Designing an antibody against a DUF982 protein from Ensifer

This site on the DUF982 domain-containing protein from Ensifer posed a problem of mixed chemistry. An aspartate and an arginine lay among exposed hydrophobic side chains, alongside a loop with backbone groups available for hydrogen bonding. Covering such a surface strips water from its polar groups, so a binder generally has to offer them partners in return.

The target sequence: MIYTELIWSTPLHINLPNGKEHTVSSVNEAFALVQDGWPRIDGEQYRQCCLTCRAALNGRAPAAVAREHFIAACLEAGAKLSALSPVPPRVTDGTAFSSQHK

The starting antibody Fv: VH: EVQLVESGAEVKKPGSSVKVSCKASGGTLDGYTISWVRQAPGQGLEWMGRIIPDVNYIRYAQKFQGRVTITADESTSTAYMELSSLRSEDTAVYYCARTEVDSPPKVMDYWGQGTTVTVSS VL: QSALTQPASVSGSLGQSVTISCTGTSSDVGNFNYVSWYQQHPGKAPNLMIYDTNRASGVSNRFSGSKSGNTASLTISGLQAEDEADYYCSSRLYNGEVVFGGGTKLTVL

Modelled complex:
């Protein structure tokens, strides 16, 4: 089996009720959190997130569906979420626009 | 009915390594977590790490990080634990244990029979 | 070394009840930690008895688990001779590690 990191175009910033903060950019990172860092493991959305993240890592579900289930698991656990910008900050040297294709 | 069958007892010298195997007889590792737990003579249980073979997810206890390597071979349904730089205090029975990946609360509900490793000079 | 505190031994008479405690901190026996209980007879591998407050498959309803504050408890009612064993509590930490208590030897009188 070939393992591929399943990156989300829009990362999530989460603040778990145990005080831990994370920036989650992939199904792989979400799976690691629900396996080893999750504050509430008895909920239905937690169960669905575990199933769907593992299915996505095995190529049996889209990464976007895993992201939706991870968001639901976060809300179930009482985490606070915000989406991060998918566009990196521009380089601020003052003399060039971000052109690397010429 | 799946059984976890571990490799036979080992006697090792300090400074060497040991590799213990754990075979899922009558089944597969797909969908399971395999954990490794050891128990020194007259002592309690000590968790060493875990692997989820089908997604190659591995976690080590901080105490053993750098000395322990946990692997799996899905084609033979066998997990392995290798402990390096052995010392006399590594003398213990080494157990493998299983959990379904998708079933909370992720506890070790099925255990192998244990492998005795003796480290003596 | 054990992260969770259990009494070294407890005893009870046939037919009576005993409770084994497992005490930690808010980071290992807190609101967000699952505590499990394992029974181990001499020369045998541990067997899962309780996960959180639920009995594992096939475990007698004489065994029950509870948690209050930073202490988890295993209660065994209607003591039988075969209940004589070592009992370990276990907790899953937020970093994914599993820790065990030091174990409690139960003697049935």
């Amino acid at each position: 089996m070939i393992y591929t990191e399943l990156i989300w175009s829009t990362p999530l910033h989460i603040n778990l009720p145990n005080g831990k903060e994370h920036t989650v950019s992939s199904v792989n990172e979400a799976f690691a959190l629900v396996q080893d860092g999750w504050p509430r493991i008895d909920g239905e959305q937690y169960r669905q997130c575990c199933l769907t993240c593992r299915a996505a890592l095995n190529g049996r579900a889209p990464a976007a569906v895993a992201r939706e289930h991870f968001i639901a698991a976060c809300l179930e656990a009482g985490a606070k979420l915000s989406a991060l910008s998918p566009v990196p900050p521009r380089v601020t040297d003052g003399t060039a626009f971000s052109s690397q294709h010429k | 009915e799946v059984q976890l069958v571990e490799s036979g007892a080992e006697v090792k010298k300090p400074g060497s390594s040991v590799k213990v195997s754990c075979k899922a007889s009558g089944g597969t590792l797909d969908g399971y977590t395999i954990s490794w737990v050891r128990q020194a003579p007259g002592q309690g249980l000590e968790w060493m790490g875990r692997i989820i073979p089908d997604v190659n997810y591995i976690r080590y206890a901080q105490k053993f990080q750098g000395r322990v390597t946990i692997t799996a071979d899905e084609s033979t349904s066998t997990a392995y634990m290798e402990l390096s730089s052995l010392r006399s205090e590594d003398t213990a029975v080494y157990y493998c244990a299983r959990t379904e990946v998708d079933s909370p609360p992720k506890v070790m509900d099925y255990w192998g029979q244990g492998t005795t490793v003796t480290v003596s000079s | 070394q054990s992260a969770l505190t259990q009494p070294a031994s407890v005893s009870g008479s046939l037919g009576q009840s005993v409770t084994i405690s497992c005490t930690g901190t808010s980071s290992d026996v807190g609101n967000f930690n699952y505590v499990s209980w394992y029974q181990q007879h001499p020369g045998k591998a541990p067997n899962l008895m309780i996960y959180d407050t639920n009995r594992a498959s096939g475990v007698s309803n004489r065994f029950s688990g509870s948690k209050s504050g930073n202490t988890a408890s295993l209660t065994i009612s209607g003591l039988q001779a075969e209940d004589e064993a070592d009992y370990y509590c276990s907790s899953r930490l937020y970093n994914g590690e599993v820790v065990f208590g030091g174990g409690t030897k139960l003697t049935v009188l």

All structures and binding outcomes here were computed, and none was measured. Numbering is sequential along each chain and follows no antibody scheme. Binder residues carry the label VH or VL, and unlabelled residues belong to the target. A script chose the mutations, applying each set to the best design so far, called the baseline.

Trial 1 made VH P104W in the third heavy-chain loop, where the proline had rested against target I41. Predicted affinity increased, and the variant became the baseline. The tryptophan lay against Y46, R47, C50 and L51, while VL Y94 gained a backbone hydrogen bond with G37. Covering more of the target's helix probably outweighed the losses, which included the salt bridge from VH D30 to R54.

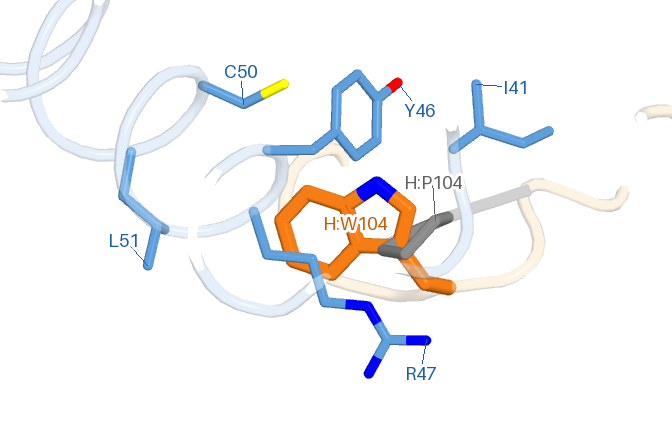
VH P104W beside target I41, Y46, R47, C50 and L51, with the old side chain gray, the new one orange and target residues blue. Only one of the repeated predictions is pictured each time, with dashes for its possible hydrogen bonds; a bond that most other predictions lack is treated as absent in the text.

Trial 2 combined VH I52V, VH V101I, VH K106H and VL R92E. The isoleucine had touched F31 and the valine R54, while the lysine had no stable partner and the arginine only grazed Q35. The computed change in binding was a gain, and all four mutations were kept. In a shifted pose, VL E92 hydrogen-bonded to the G37 backbone despite sitting near the like-charged D36. The other new side chains made little contact, but VH D54 gained a hydrogen bond to N58 as VH D102 lost its salt bridge to R54. The new hydrogen bonds may have helped, though no single mutation could be credited.

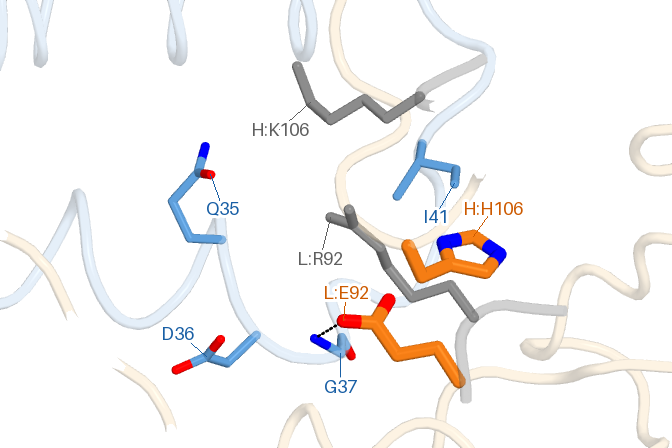
VL R92E and VH K106H with target Q35, D36, G37 and I41.

Trial 3 paired VH G31E with VH T99S. The glycine had brushed R54, and the threonine had no lasting contact. The modelled complex bound more tightly than the baseline and replaced it. Neither new residue engaged the target steadily, so their own contacts did not explain the gain. The effect may have been indirect, since VH I101 now settled against F31 and R54 and hydrogen-bonded through its backbone to Q35.

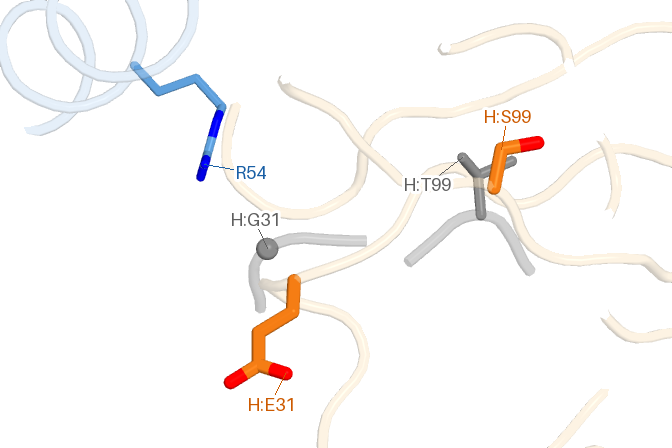
VH G31E and VH T99S with target R54.

Trial 4 introduced VH D102F and VH W104M. In this baseline, the aspartate lay against R47, C50 and L51 and again formed a salt bridge with R54. The tryptophan had moved to I41 and D42, sharing a backbone hydrogen bond with I41. Predicted affinity decreased, so the baseline stayed. The phenylalanine kept only L51, and the methionine found no stable partner. Losing either the charge pair or the hold on the loop could account for the drop.

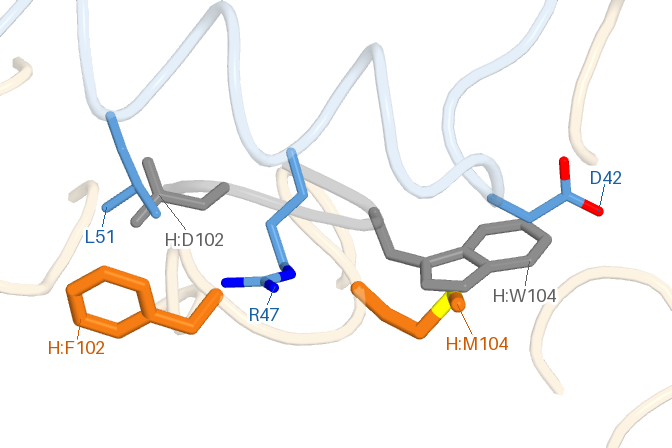
VH D102F and VH W104M with target D42, R47 and L51, the old binder overlaid on the new pose.

Trial 5 made VH V55W, VH S103R, VL Y34F and VL Y94F. The valine had nestled against F31, R54 and L57, and the serine had skimmed I41 and Y46. VL Y34 had touched P39 and I41 and hydrogen-bonded to the P39 backbone, while VL Y94 lay against N18 and K20. The predicted change in binding was a large loss, and the set was discarded. No reliable pose emerged, so crowding by the tryptophan and the missing VL Y34 hydroxyl were only possible causes.

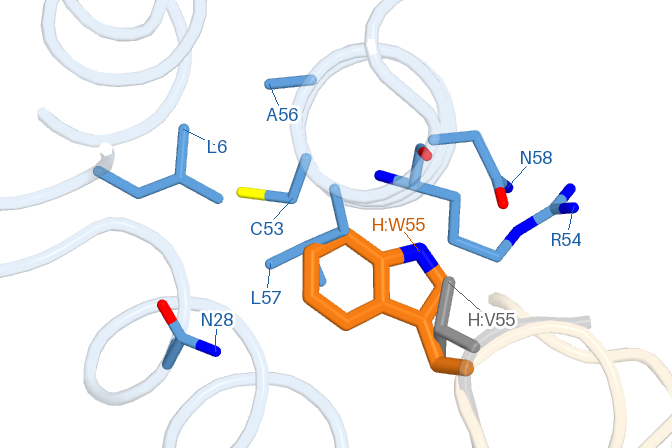
VH V55W overlaid on the baseline pose, with target L6, N28, C53, R54, A56, L57 and N58.

Trial 6 tried VH V55H, VH H106V, VL E92S and VL Y94T. These replaced the valine on F31, R54 and L57, a histidine grazing I41, the glutamate bonded to G37, and the tyrosine on N18 and K20. The variant was predicted to bind far less tightly than the baseline and was dropped. It could not be placed with confidence, but a polar ring at the valine's largely hydrophobic site may have contributed.

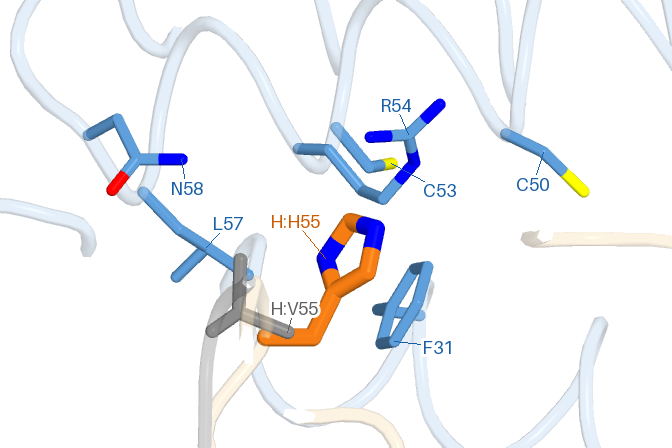
VH V55H overlaid on the baseline pose, with target F31, C50, C53, R54, L57 and N58.

Trial 7 combined VH D102E and VL Y34F, altering the aspartate paired with R54 and the tyrosine bonded to the P39 backbone. Computed affinity fell, and neither mutation was kept. The glutamate touched L51 but made no salt bridge, while the phenylalanine lay against R40, I41 and D42 without the hydrogen bond. Preserving the charge had not preserved the charge pair, perhaps because the longer side chain fitted poorly, although either mutation could have caused the loss.

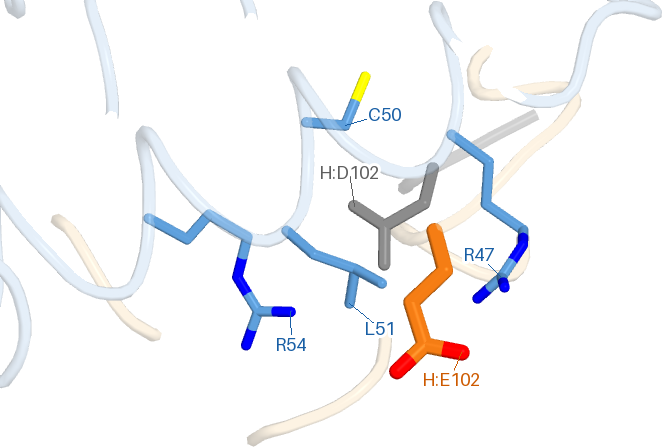
VH D102E with target R47, C50, L51 and R54.

Trial 8 made VH T33Y, VH R50F, VH R59Y and VL Y34I. The threonine had barely reached Q35, both arginines had formed salt bridges with D36, and the tyrosine had held P39 and I41. The expected effect on binding was a steep decline, leaving the baseline in place. There was no trustworthy pose to inspect, but removing the positive charges around D36 was a plausible cause.

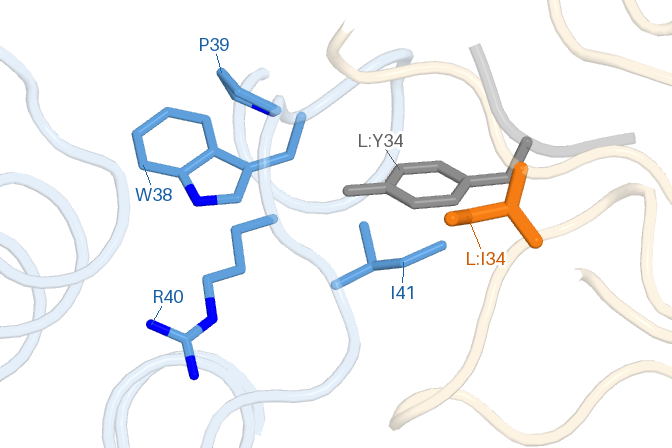
VL Y34I overlaid on the baseline pose, with target W38, P39, R40 and I41.

Trial 9 paired VH R59H with VH H106W, replacing an arginine partner of D36 and the histidine at the edge of I41. The modelled complex was far weaker than the baseline and was set aside, its geometry uncertain. Histidine is shorter than arginine and mostly neutral, so it probably could not sustain the salt bridge. The bulky tryptophan may also have disturbed its loop.

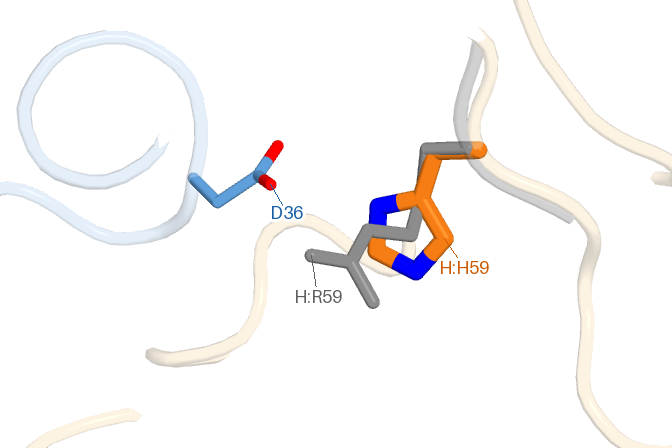
VH R59H overlaid on the baseline pose, with target D36.

Trial 10 made VH D54T alone. This aspartate in the second heavy-chain loop had formed a salt bridge with target R54 and a hydrogen bond with N58. Predicted affinity dropped sharply, and the mutation was rejected. Although no dependable pose resulted, the loss could be assigned to one position. Threonine can hydrogen-bond but is neutral and branched, which suggested that the aspartate's charge and shape mattered.

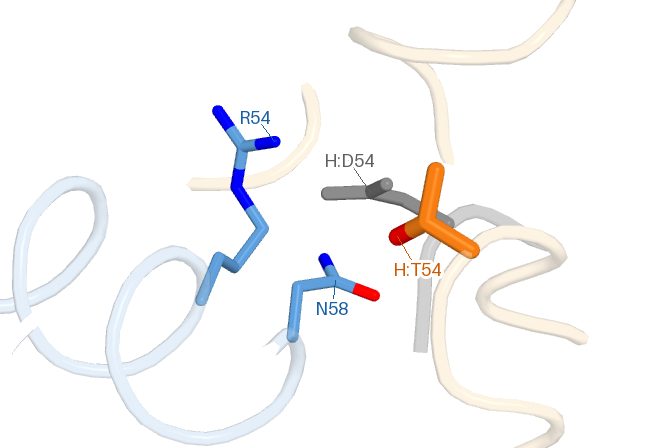
VH D54T overlaid on the baseline pose, with target R54 and N58.

Trial 11 combined VH D54T with VH Y57L, VL F32R and VL L93V. Besides the aspartate facing R54 and N58, this replaced a tyrosine that covered F31 and A32 and hydrogen-bonded to D36, a phenylalanine on P17, N18 and P39, and a leucine brushing G37. The computed change in binding was a large decrease, and the baseline stood. The pose was unresolved. VH D54T might have sufficed to cause this, so little could be learned about the other mutations.

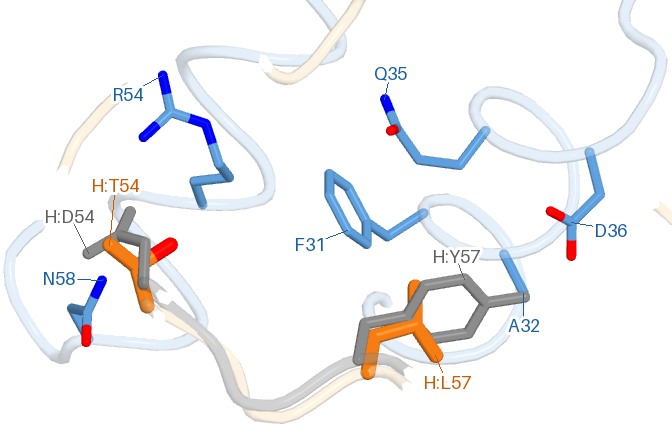
VH Y57L and VH D54T overlaid on the baseline pose, with target F31, A32, Q35, D36, R54 and N58.

Trial 12 introduced VH D54Y and VL Y94H, changing the partner of R54 and N58 and the ring on N18 and K20. The variant was expected to bind much less tightly and was not kept. No convincing pose was found. Tyrosine, like threonine, lacks the negative charge, which fitted a need for an acid opposite R54, though the light-chain mutation may have added to the loss.

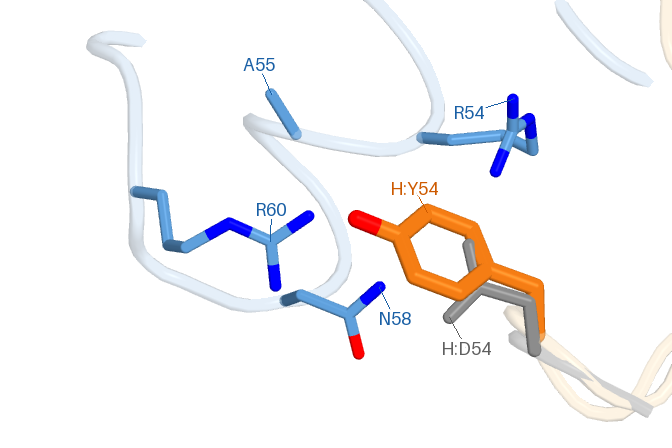
VH D54Y overlaid on the baseline pose, with target R54, A55, N58 and R60.

Trial 13 made VH I101D and VH H106L. The isoleucine had leaned on F31 and R54 with its backbone bonded to Q35, and the histidine had lightly touched I41. Modelled affinity decreased greatly, and the pair was discarded. The leucine did rest on I41, but the aspartate only grazed R47, and D36 lost its salt bridge with VH R50 and its hydrogen bond with VH Y57. Putting a charge beside F31 may have unsettled the wider interface.

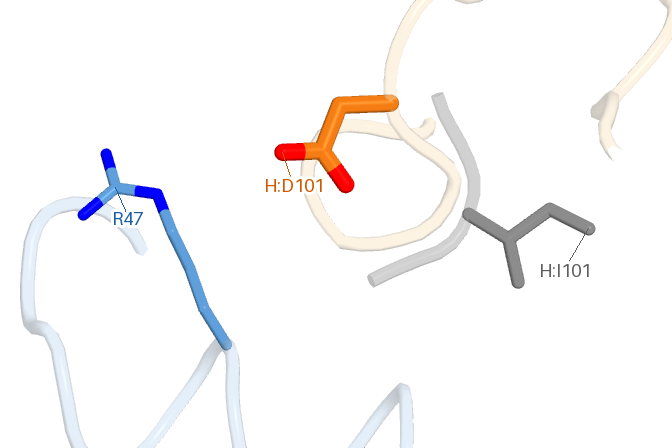
VH I101D with target R47, the old binder overlaid on the new pose.

Trial 14 tried VL F32I in the first light-chain loop, where the ring had covered P17, N18 and P39. Predicted binding showed essentially no change, so the baseline was retained. The isoleucine made no lasting contact, and VL Y34 traded P39 for R40 and D42, hydrogen-bonding to the latter. Either the ring had contributed little or this rearrangement made up for it.

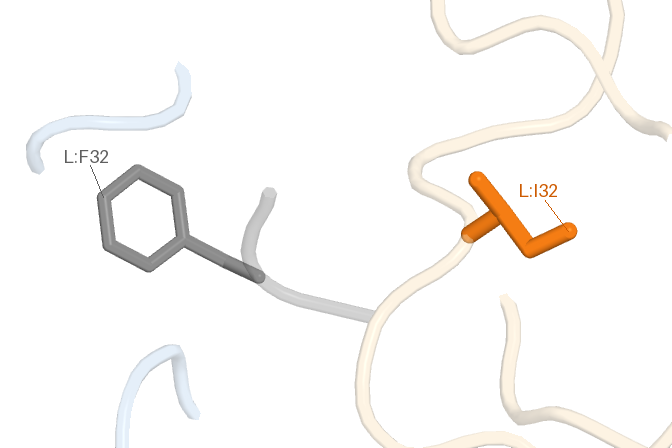
VL F32I, the old binder overlaid on the new pose, with no target residue near enough to draw.

Trial 15 combined VH V55I, VH R59L, VL F32Y and VL E92D. The valine had touched F31, R54 and L57, the arginine D36, the phenylalanine P17, N18 and P39, and the glutamate G37. The complex was computed to be far less tight than the baseline, which stayed. Without a credible pose the cause was uncertain, but the loss of VH R59 was shared with trials 8 and 9, making it a reasonable suspect.

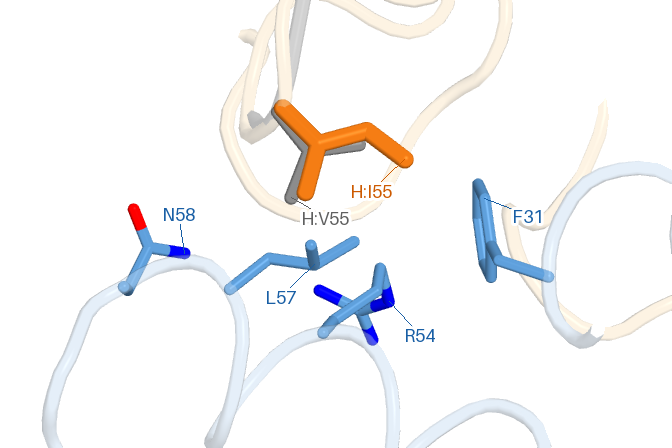
VH V55I overlaid on the baseline pose, with target F31, R54, L57 and N58.

Trial 16 paired VH V55G with VH Y57R. Both old residues had covered F31, with the valine also on R54 and L57 and the tyrosine on A32 and D36. Predicted affinity fell steeply, and the variant was dropped. The antibody adopted a different pose, in which the glycine barely reached K20 and the arginine lay against D36 and G37, hydrogen-bonding to the A32 backbone. Removing the hydrophobic cover of F31 probably undermined the original arrangement.

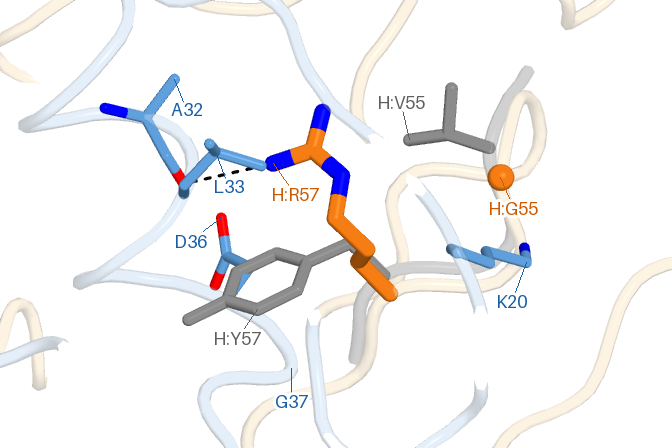
VH Y57R and VH V55G with target K20, A32, L33, D36 and G37, the old binder overlaid on the new pose.

Trial 17 made VL F32R, replacing the ring on P17, N18 and P39. The computed change in binding was negligible, and the baseline remained. Like isoleucine at this position, arginine found no steady partner, and VL Y34 moved its hydrogen bond from P39 to D42. Similar results from such different side chains suggested a tolerant position.

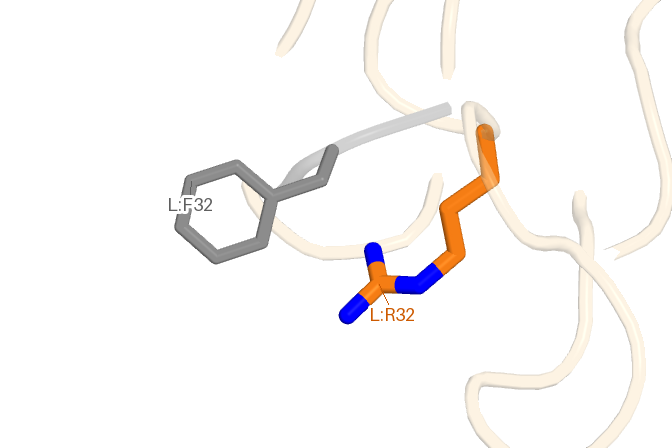
VL F32R, the old binder overlaid on the new pose, with no target residue near enough to draw.

The best design was the one from trial 3, carrying VH G31E, VH I52V, VH T99S, VH V101I, VH P104W, VH K106H and VL R92E. It was predicted to bind far better than the starting antibody, with a confidently modelled interface.

Its sequence: VH: EVQLVESGAEVKKPGSSVKVSCKASGGTLDEYTISWVRQAPGQGLEWMGRIVPDVNYIRYAQKFQGRVTITADESTSTAYMELSSLRSEDTAVYYCARSEIDSWPHVMDYWGQGTTVTVSS VL: QSALTQPASVSGSLGQSVTISCTGTSSDVGNFNYVSWYQQHPGKAPNLMIYDTNRASGVSNRFSGSKSGNTASLTISGLQAEDEADYYCSSELYNGEVVFGGGTKLTVL

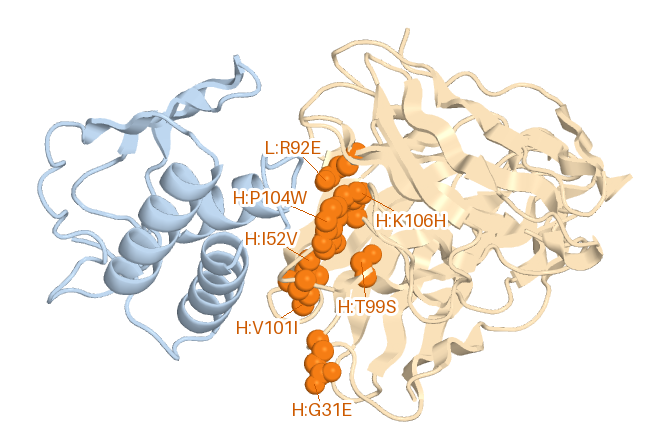
The whole final complex, with the target pale blue, the binder pale orange and side chains that differ from the start as orange spheres.

The predictions favored a binder that matched the target's charges and covered the hydrophobic surface beside them. The clearest preference was for aspartate at VH 54, facing R54 and N58. Evidence from combined mutations also supported aspartate at VH 102 for R54, arginines at VH 50 and VH 59 for D36, and hydrophobic cover for F31 from VH V55, VH Y57 and VH I101. Tryptophan was preferred to proline at VH 104 and ended up against I41 and D42. Along the same target loop, VL E92 and VL Y34 supplied hydrogen bonds to the backbone, though their individual value was not isolated.

The predictions argued against neutral replacements for the partners of R54 and D36. They also disfavored combinations that lengthened VH D102, put a charge at VH 101 or replaced the small valine at VH 55. VL 32 offered room for variation, accepting isoleucine or arginine with little change in predicted binding.